The target is a bacterial DUF7700 domain-containing protein, possibly one domain of a longer chain.

Target sequence: MEKQTSSTTKSDPIIIEQAGMRMTVAHRQGVGGTDEGLTFDITTAGSENAGKRILRFDCFYKNPHYHVGPSGGLDAAHKMKEEGVKDSVRWTLTQLKTRFPSMVKEAGYEEIAERIDQQAIADQLTRLEPEILAKY

The binder, a nanobody, starts as: QVQLVESGGGLVQAGGSLRLSCTASGRTFSRFSFAWFRQAPGKEREFLATVNRIGDIKYYMDSVKGRFTISRDKGKNTVYLQMDSLKPEDTAVYYCTALDFSRDQLRYWGQGTQVTVSS

Here is the predicted structure of the unmutated complex.
Amino acid sequence: MEKQTSSTTKSDPIIIEQAGMRMTVAHRQGVGGTDEGLTFDITTAGSENAGKRILRFDCFYKNPHYHVGPSGGLDAAHKMKEEGVKDSVRWTLTQLKTRFPSMVKEAGYEEIAERIDQQAIADQLTRLEPEILAKY
Amino acid sequence: QVQLVESGGGLVQAGGSLRLSCTASGRTFSRFSFAWFRQAPGKEREFLATVNRIGDIKYYMDSVKGRFTISRDKGKNTVYLQMDSLKPEDTAVYYCTALDFSRDQLRYWGQGTQVTVSS
């Protein structure tokens, strides 16, 4: 007697690369395991400087926040709720679609910021929005 | 590791309502977020709505926002999709899914339930 099991698919991270940056969208646990949610992690992707934080949006369930610039320095988290953000994921998408180069410049990566194709990023994120929301 | 069984589909007139149920068996219900997808004949599968593991945060696609409500009941290991103000374009097979955030990040799919909305 055969019993059909549910099918499965993998929910791999979404990866976008442009202008020497790598954007990774994935569900993550926060430090200490007390919070979690969808994270937009934007890092350098150059061969010698790969992996340095440019921006990170942690659209966490309890305490959504974001970081601008490298970790360890002026690494004060910006609390989304205190800035009036109610929908952390859609707010984050709006920031990335409309003012991404200025945020990258604010993060201290001016040469990368000058190379960003804002319209291409906005188009890519618009096409991916259903997949991004489904990871929540 | 989890099996999902949808029910509550059927034939309904435009403007009507249906409530879909999705019962999960197997691993602990609370480790999953849940989402509903649908697929109409000849179309690609479409994400509709999700509810997080806790049940307090929900996202809807614009096509269903305000008409559909996702919810979960941990006491019954069941996820619901309340569908109001149904339109003929809502005709599709509706799939419940569970997303496991463990190392493999697997999404489990139910077999689907047919919803047909007549004009």

Both chains are numbered sequentially, without an antibody numbering scheme. The target's site includes a strand (S7 to K10), H27, the loop around Y61, a stretch from K86 to R90, and the C-terminal end from P130 to Y136. Structures and effects on binding are all computed, and none is measured. Substitutions are always in the binder, and the baseline is the best design so far.

## Trial 1

Problem: I57 in CDR2 rests against target Y61 and Y136, and L99 in CDR3 against target K135. What is the expected effect of I57->F + L99->W?

Solution: Much weaker predicted binding. F57 keeps both partners, but W99 leaves K135 and only grazes Y136. Binder I54 also loses target Y61, so the added bulk may unsettle the fit.

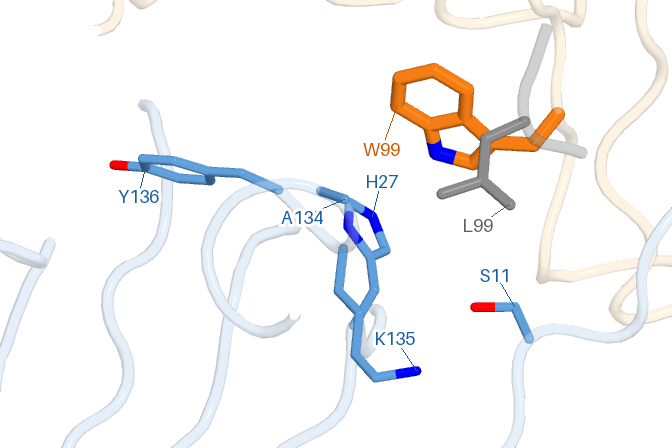
L99->W near target K135 and Y136, with the old side chain gray, the new one orange and target residues blue. Here and below, any dashes link polar atoms that lie close in one sampled model; a bond that most other predictions lack is treated as absent in the text.

## Trial 2

Problem: N52 in CDR2 lies against target Y61 and Y136, while D104 in CDR3 grazes target K10. Which binds more tightly, N52->Q + D104->S or the baseline?

Solution: The baseline, by a wide predicted margin. Q52 keeps both tyrosines and adds a hydrogen bond to Y136, while S104 has no lasting contact. These contacts do not explain the drop.

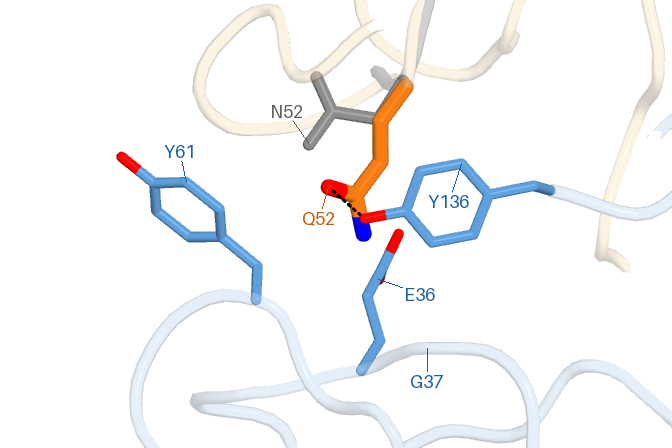
N52->Q with target E36, Y61 and Y136.

## Trial 3

Problem: S33 in CDR1 brushes target Y136, and I57 contacts both target tyrosines. Will S33->V + I57->R bind worse?

Solution: Yes, the prediction is worse. V33 packs against Y136. R57 keeps Y136 and trades Y61 for a hydrogen bond to the target K86 backbone. A positive charge near that lysine may be unwelcome.

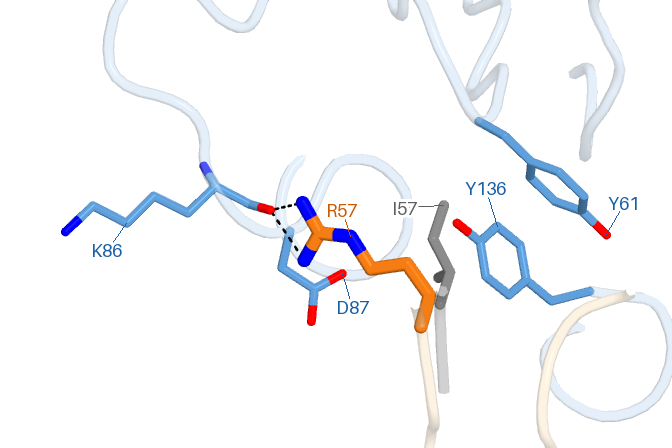
I57->R with target Y61, K86 and Y136.

## Trial 4

Problem: In CDR2, R53 forms a salt bridge with target E36, and I54 leans on target Y61. What should R53->N + I54->K do?

Solution: It is expected to diminish binding. N53 only skims E36 and Y61, and K54 hardly reaches Y61. The loop probably suffers from giving up both charge pairing and hydrophobic packing without replacement.

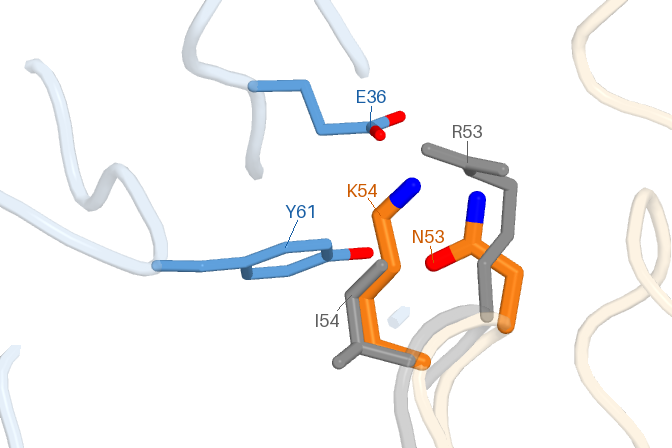
R53->N + I54->K with target E36 and Y61.

## Trial 5

Problem: R53 pairs with target E36. Y59 in CDR2 contacts target D87, V89, L133 and Y136, hydrogen bonding to D87 and the V89 backbone. Does R53->H + Y59->E or the baseline bind more tightly?

Solution: The baseline is strongly favored in the prediction. The variant has no reliable docked position. Glutamate may be repelled by D87 and poorly suited to its hydrophobic neighbors, though H53 could contribute.

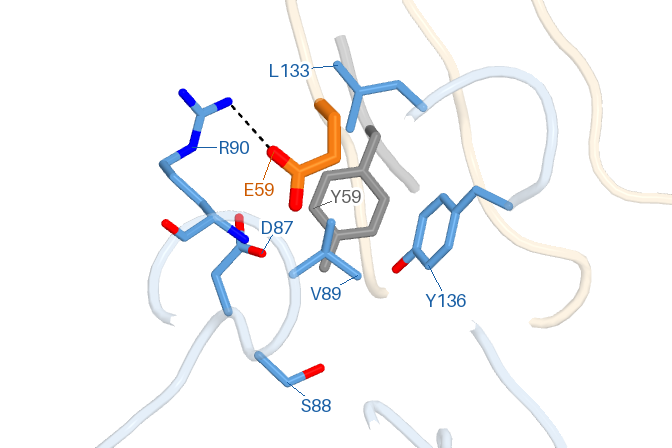
Y59->E with target D87, V89, L133 and Y136.

## Trial 6

Problem: N52 and I57 each touch target Y61 and Y136. Is N52->P + I57->Q going to bind worse?

Solution: No, it is predicted to bind better and becomes the baseline. P52 keeps both tyrosines, while Q57 keeps only Y136. Proline may stiffen CDR2 in a suitable shape, but the two effects cannot be separated.

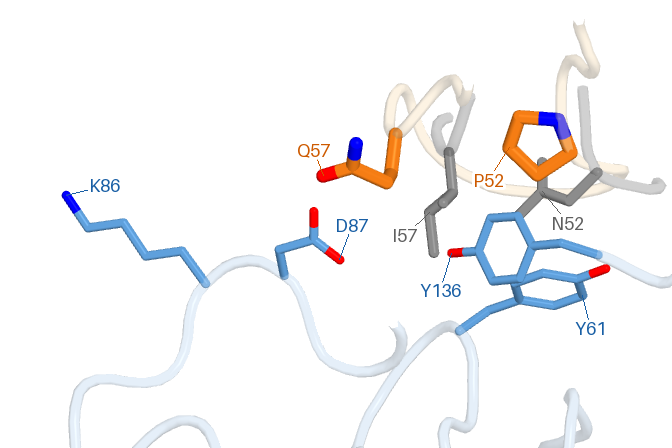
N52->P + I57->Q with target Y61 and Y136.

## Trial 7

Problem: R53 now touches target Y61 as well as E36, and L106 in CDR3 packs against target K10. What is expected of R53->G + L106->P?

Solution: A large predicted loss, with no dependable placement on the target. Glycine may loosen CDR2. Proline may distort CDR3 where binder Q105, R107 and W109 form backbone hydrogen bonds along the target strand.

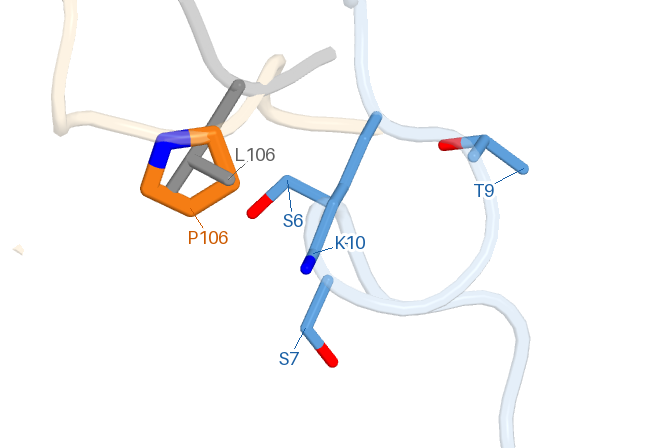
L106->P with target S7, T9 and K10.

## Trial 8

Problem: P52 meets target Y61 and Y136, and F101 in CDR3 meets target H27. Which is the tighter binder, P52->S + F101->I or the baseline?

Solution: The baseline is predicted to be far tighter. Both new residues keep their partners, but binder I54 loses target Y61. Serine may relax the loop, and isoleucine offers H27 no aromatic face.

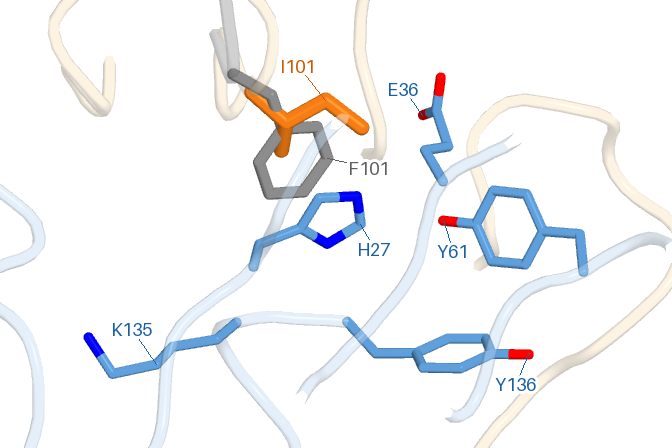
F101->I with target H27 and Y136.

## Trial 9

Problem: Y59 hydrogen bonds to target D87 and contacts V89, R90, L133 and Y136. Q105 in CDR3 bonds to the backbones of target S11 and H27. Will Y59->R + Q105->R bind worse?

Solution: Yes, far worse in the model. R59 gains a salt bridge to D87 and a hydrogen bond to Y136, but loses R90 and L133. R105 keeps S11 and reaches target P13, but drops H27. Charge pairing may be a poor substitute for tyrosine's broad packing.

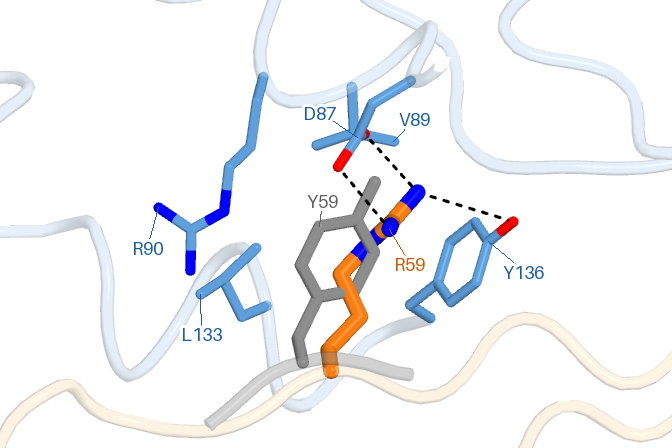
Y59->R with target D87, R90, L133 and Y136.

## Trial 10

Problem: Y59 bonds to target D87 while packing against its neighbors, and L106 contacts target K10. How should Y59->F + L106->Y affect binding?

Solution: Binding is expected to weaken. F59 retains most of the packing but loses R90 and the D87 hydrogen bond, while Y106 stays on K10. The hydroxyl at position 59 probably matters, although it is not tested alone.

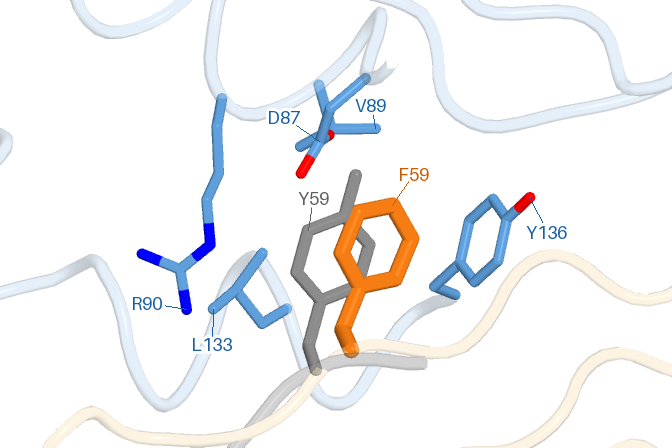
Y59->F with target D87, V89, R90 and L133.

## Trial 11

Problem: P52 touches both target tyrosines, and Y108 in CDR3 rests on target T8. Compared with the baseline, is P52->S + Y108->W tighter or weaker?

Solution: Much weaker, by prediction. W108 stays on T8, while S52 retains only Y61. Serine has now fared badly with two different companions, suggesting that proline's ring is useful here.

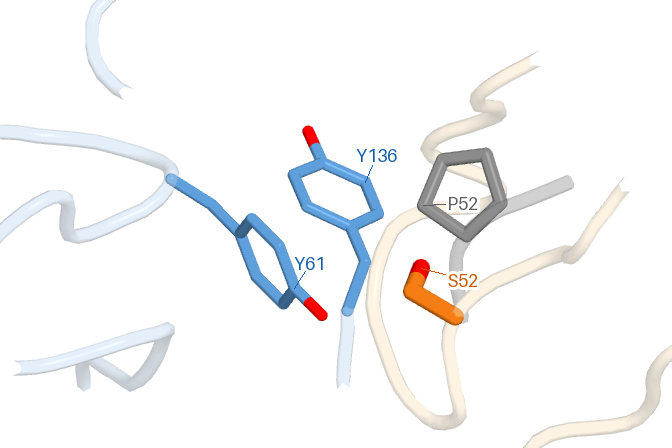
P52->S with target Y61 and Y136.

## Trial 12

Problem: Y59 spans the target from D87 to Y136, and L99 contacts target K135. Does Y59->G + L99->E bind worse?

Solution: Yes, it is predicted to bind much worse. G59 scarcely touches Y136, and E99 hydrogen bonds to target S11 instead of pairing with K135. Removing the tyrosine likely leaves a gap that new polar contacts cannot offset.

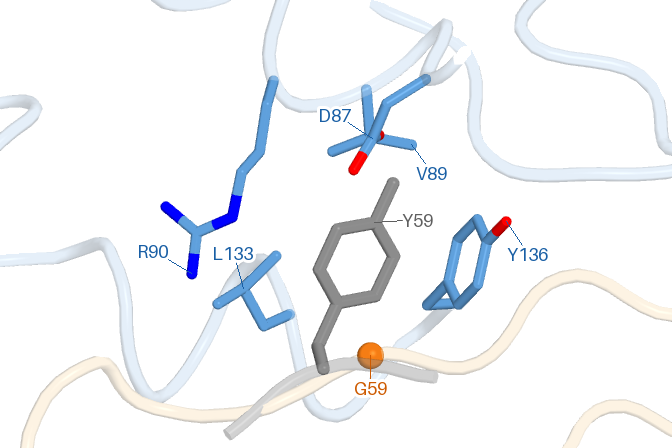
Y59->G with target D87, V89, L133 and Y136.

## Trial 13

Problem: S33 lightly touches target Y136, and I54 packs against target Y61. What effect is expected from S33->G + I54->M?

Solution: Essentially none is predicted, and the baseline stays. G33 makes no persistent contact, while M54 keeps Y61 and reaches target E36. Position 33 seems to contribute little, and position 54 apparently tolerates another hydrophobic side chain.

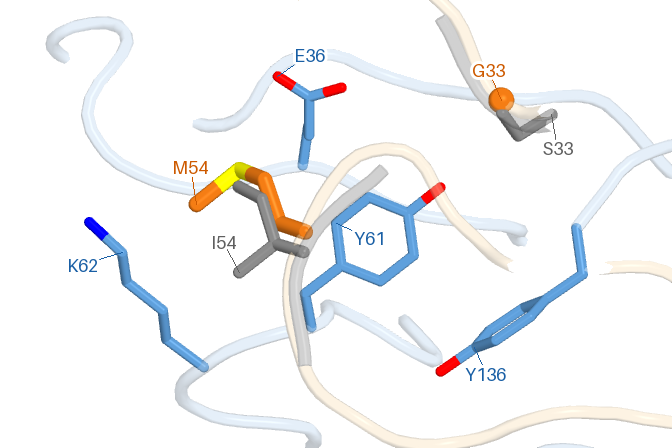
S33->G + I54->M with target E36, Y61 and Y136.

## Trial 14

Problem: R53 engages target E36 and Y61, and L99 lies on target K135. Which holds the target better, R53->L + L99->K or the baseline?

Solution: The baseline, and the computed gap is large. L53 only brushes E36, while K99 hydrogen bonds to the K135 and Y136 backbones. Binder Y59 loses target D87, suggesting that the new bonds come with a costly shift.

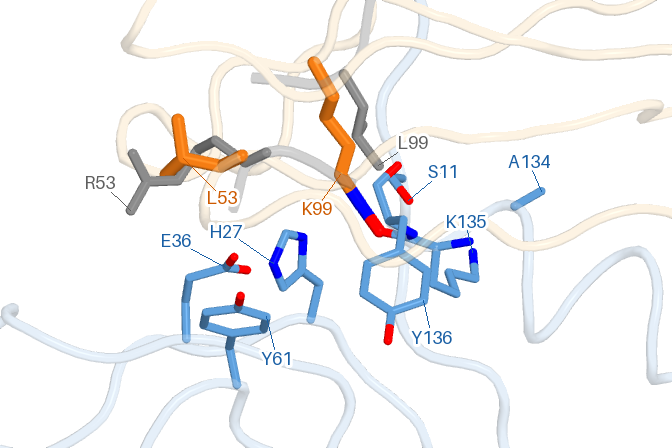
R53->L + L99->K with target E36, K135 and Y136.

## Trial 15

Problem: With R53 on target E36 and Y61, and L99 on target K135, will R53->F + L99->I bind worse?

Solution: Yes, considerably worse in the prediction. F53 finds no stable partner, and I99 leaves K135 to graze target S11. Leucine's particular shape may matter, since even its isomer misses that contact here.

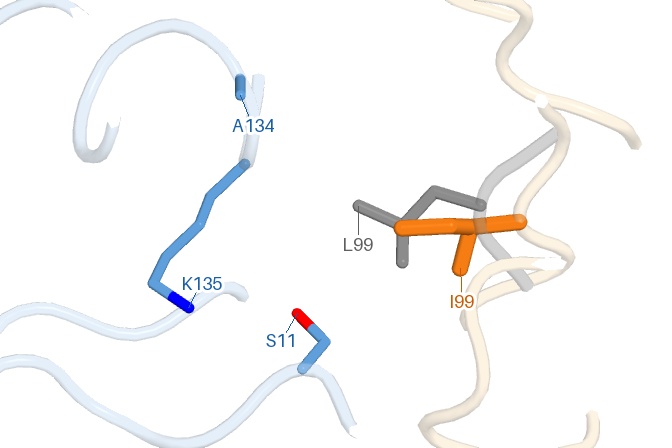
L99->I with target S11 and K135.

## Trial 16

Problem: P52 sits against target Y61 and Y136, and L106 against target K10. What should follow from P52->L + L106->Q?

Solution: A steep fall in predicted binding. L52 keeps only Y136, and Q106 leaves K10 for glancing contact with target T8 and T9. Leucine may not reproduce proline's loop shape, and glutamine may pack poorly along lysine's hydrocarbon stem.

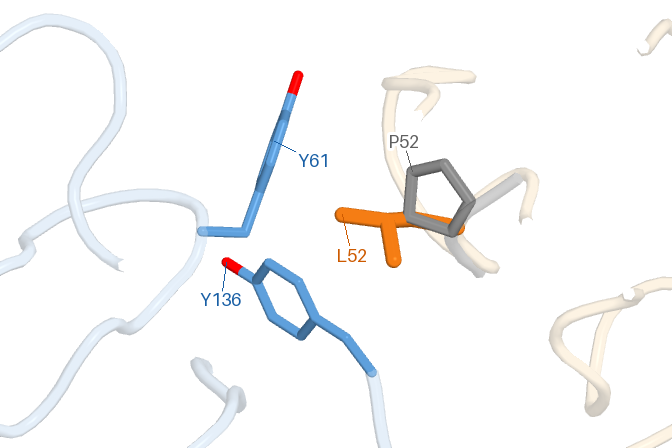
P52->L with target Y61 and Y136.

## Trial 17

Problem: R53 bridges to target E36, and both it and I54 touch target Y61. Which binds more tightly, R53->P + I54->V or the baseline?

Solution: The variant is predicted to, and it becomes the baseline. P53 keeps Y61 without the salt bridge, and V54 contacts Y61 and target K62. Adjacent prolines may preset the loop against Y61, a benefit other replacements for R53 would lack, though valine could share the credit.

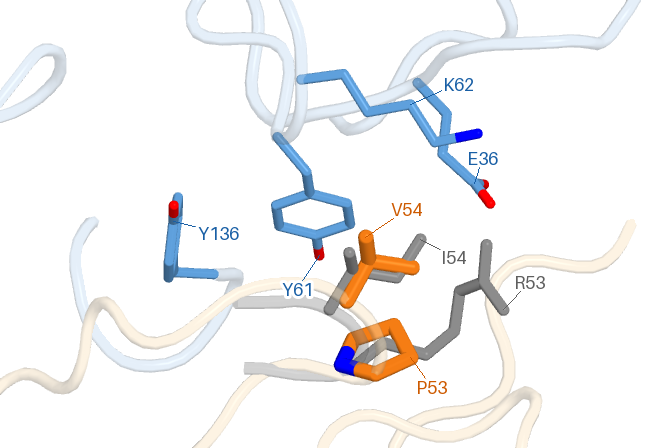
R53->P + I54->V with target E36, Y61 and K62.

## What this target wants

The best design carries N52->P + R53->P + I54->V + I57->Q. It is predicted to bind far better than the start, with a confidently modelled interface.

Final sequence: QVQLVESGGGLVQAGGSLRLSCTASGRTFSRFSFAWFRQAPGKEREFLATVPPVGDQKYYMDSVKGRFTISRDKGKNTVYLQMDSLKPEDTAVYYCTALDFSRDQLRYWGQGTQVTVSS

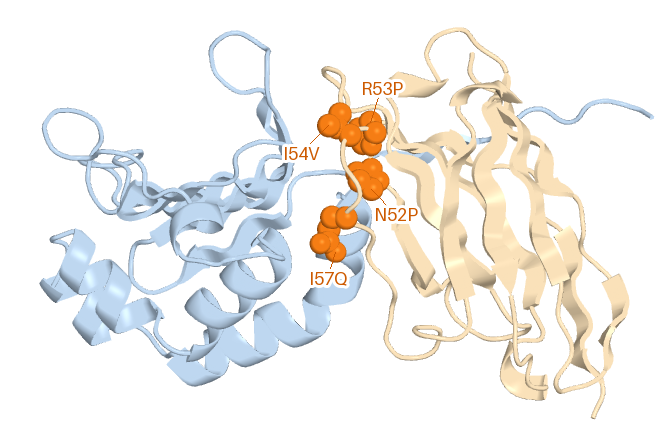
The whole final complex, with the target pale blue, the binder pale orange and the changed side chains as orange spheres.

The predictions favor a compact, probably rigid CDR2: prolines at 52 and 53 and a modest hydrophobic residue at 54 against target Y61, with Q57 on target Y136. At 59 they favor tyrosine, which combines broad packing with a hydrogen bond to target D87.

In CDR3 they favor keeping L99 on target K135, F101 on H27, L106 on K10 and Y108 on T8. Binder Q105, R107 and W109 pair their backbones with target S11, T9 and S7, while framework F47 covers target P130, L133 and A134.

The predictions discourage replacing Y59 or L99, putting proline at 106, and trading close packing for extra polar bonds. Because every trial pairs two substitutions, each single-position preference remains an inference.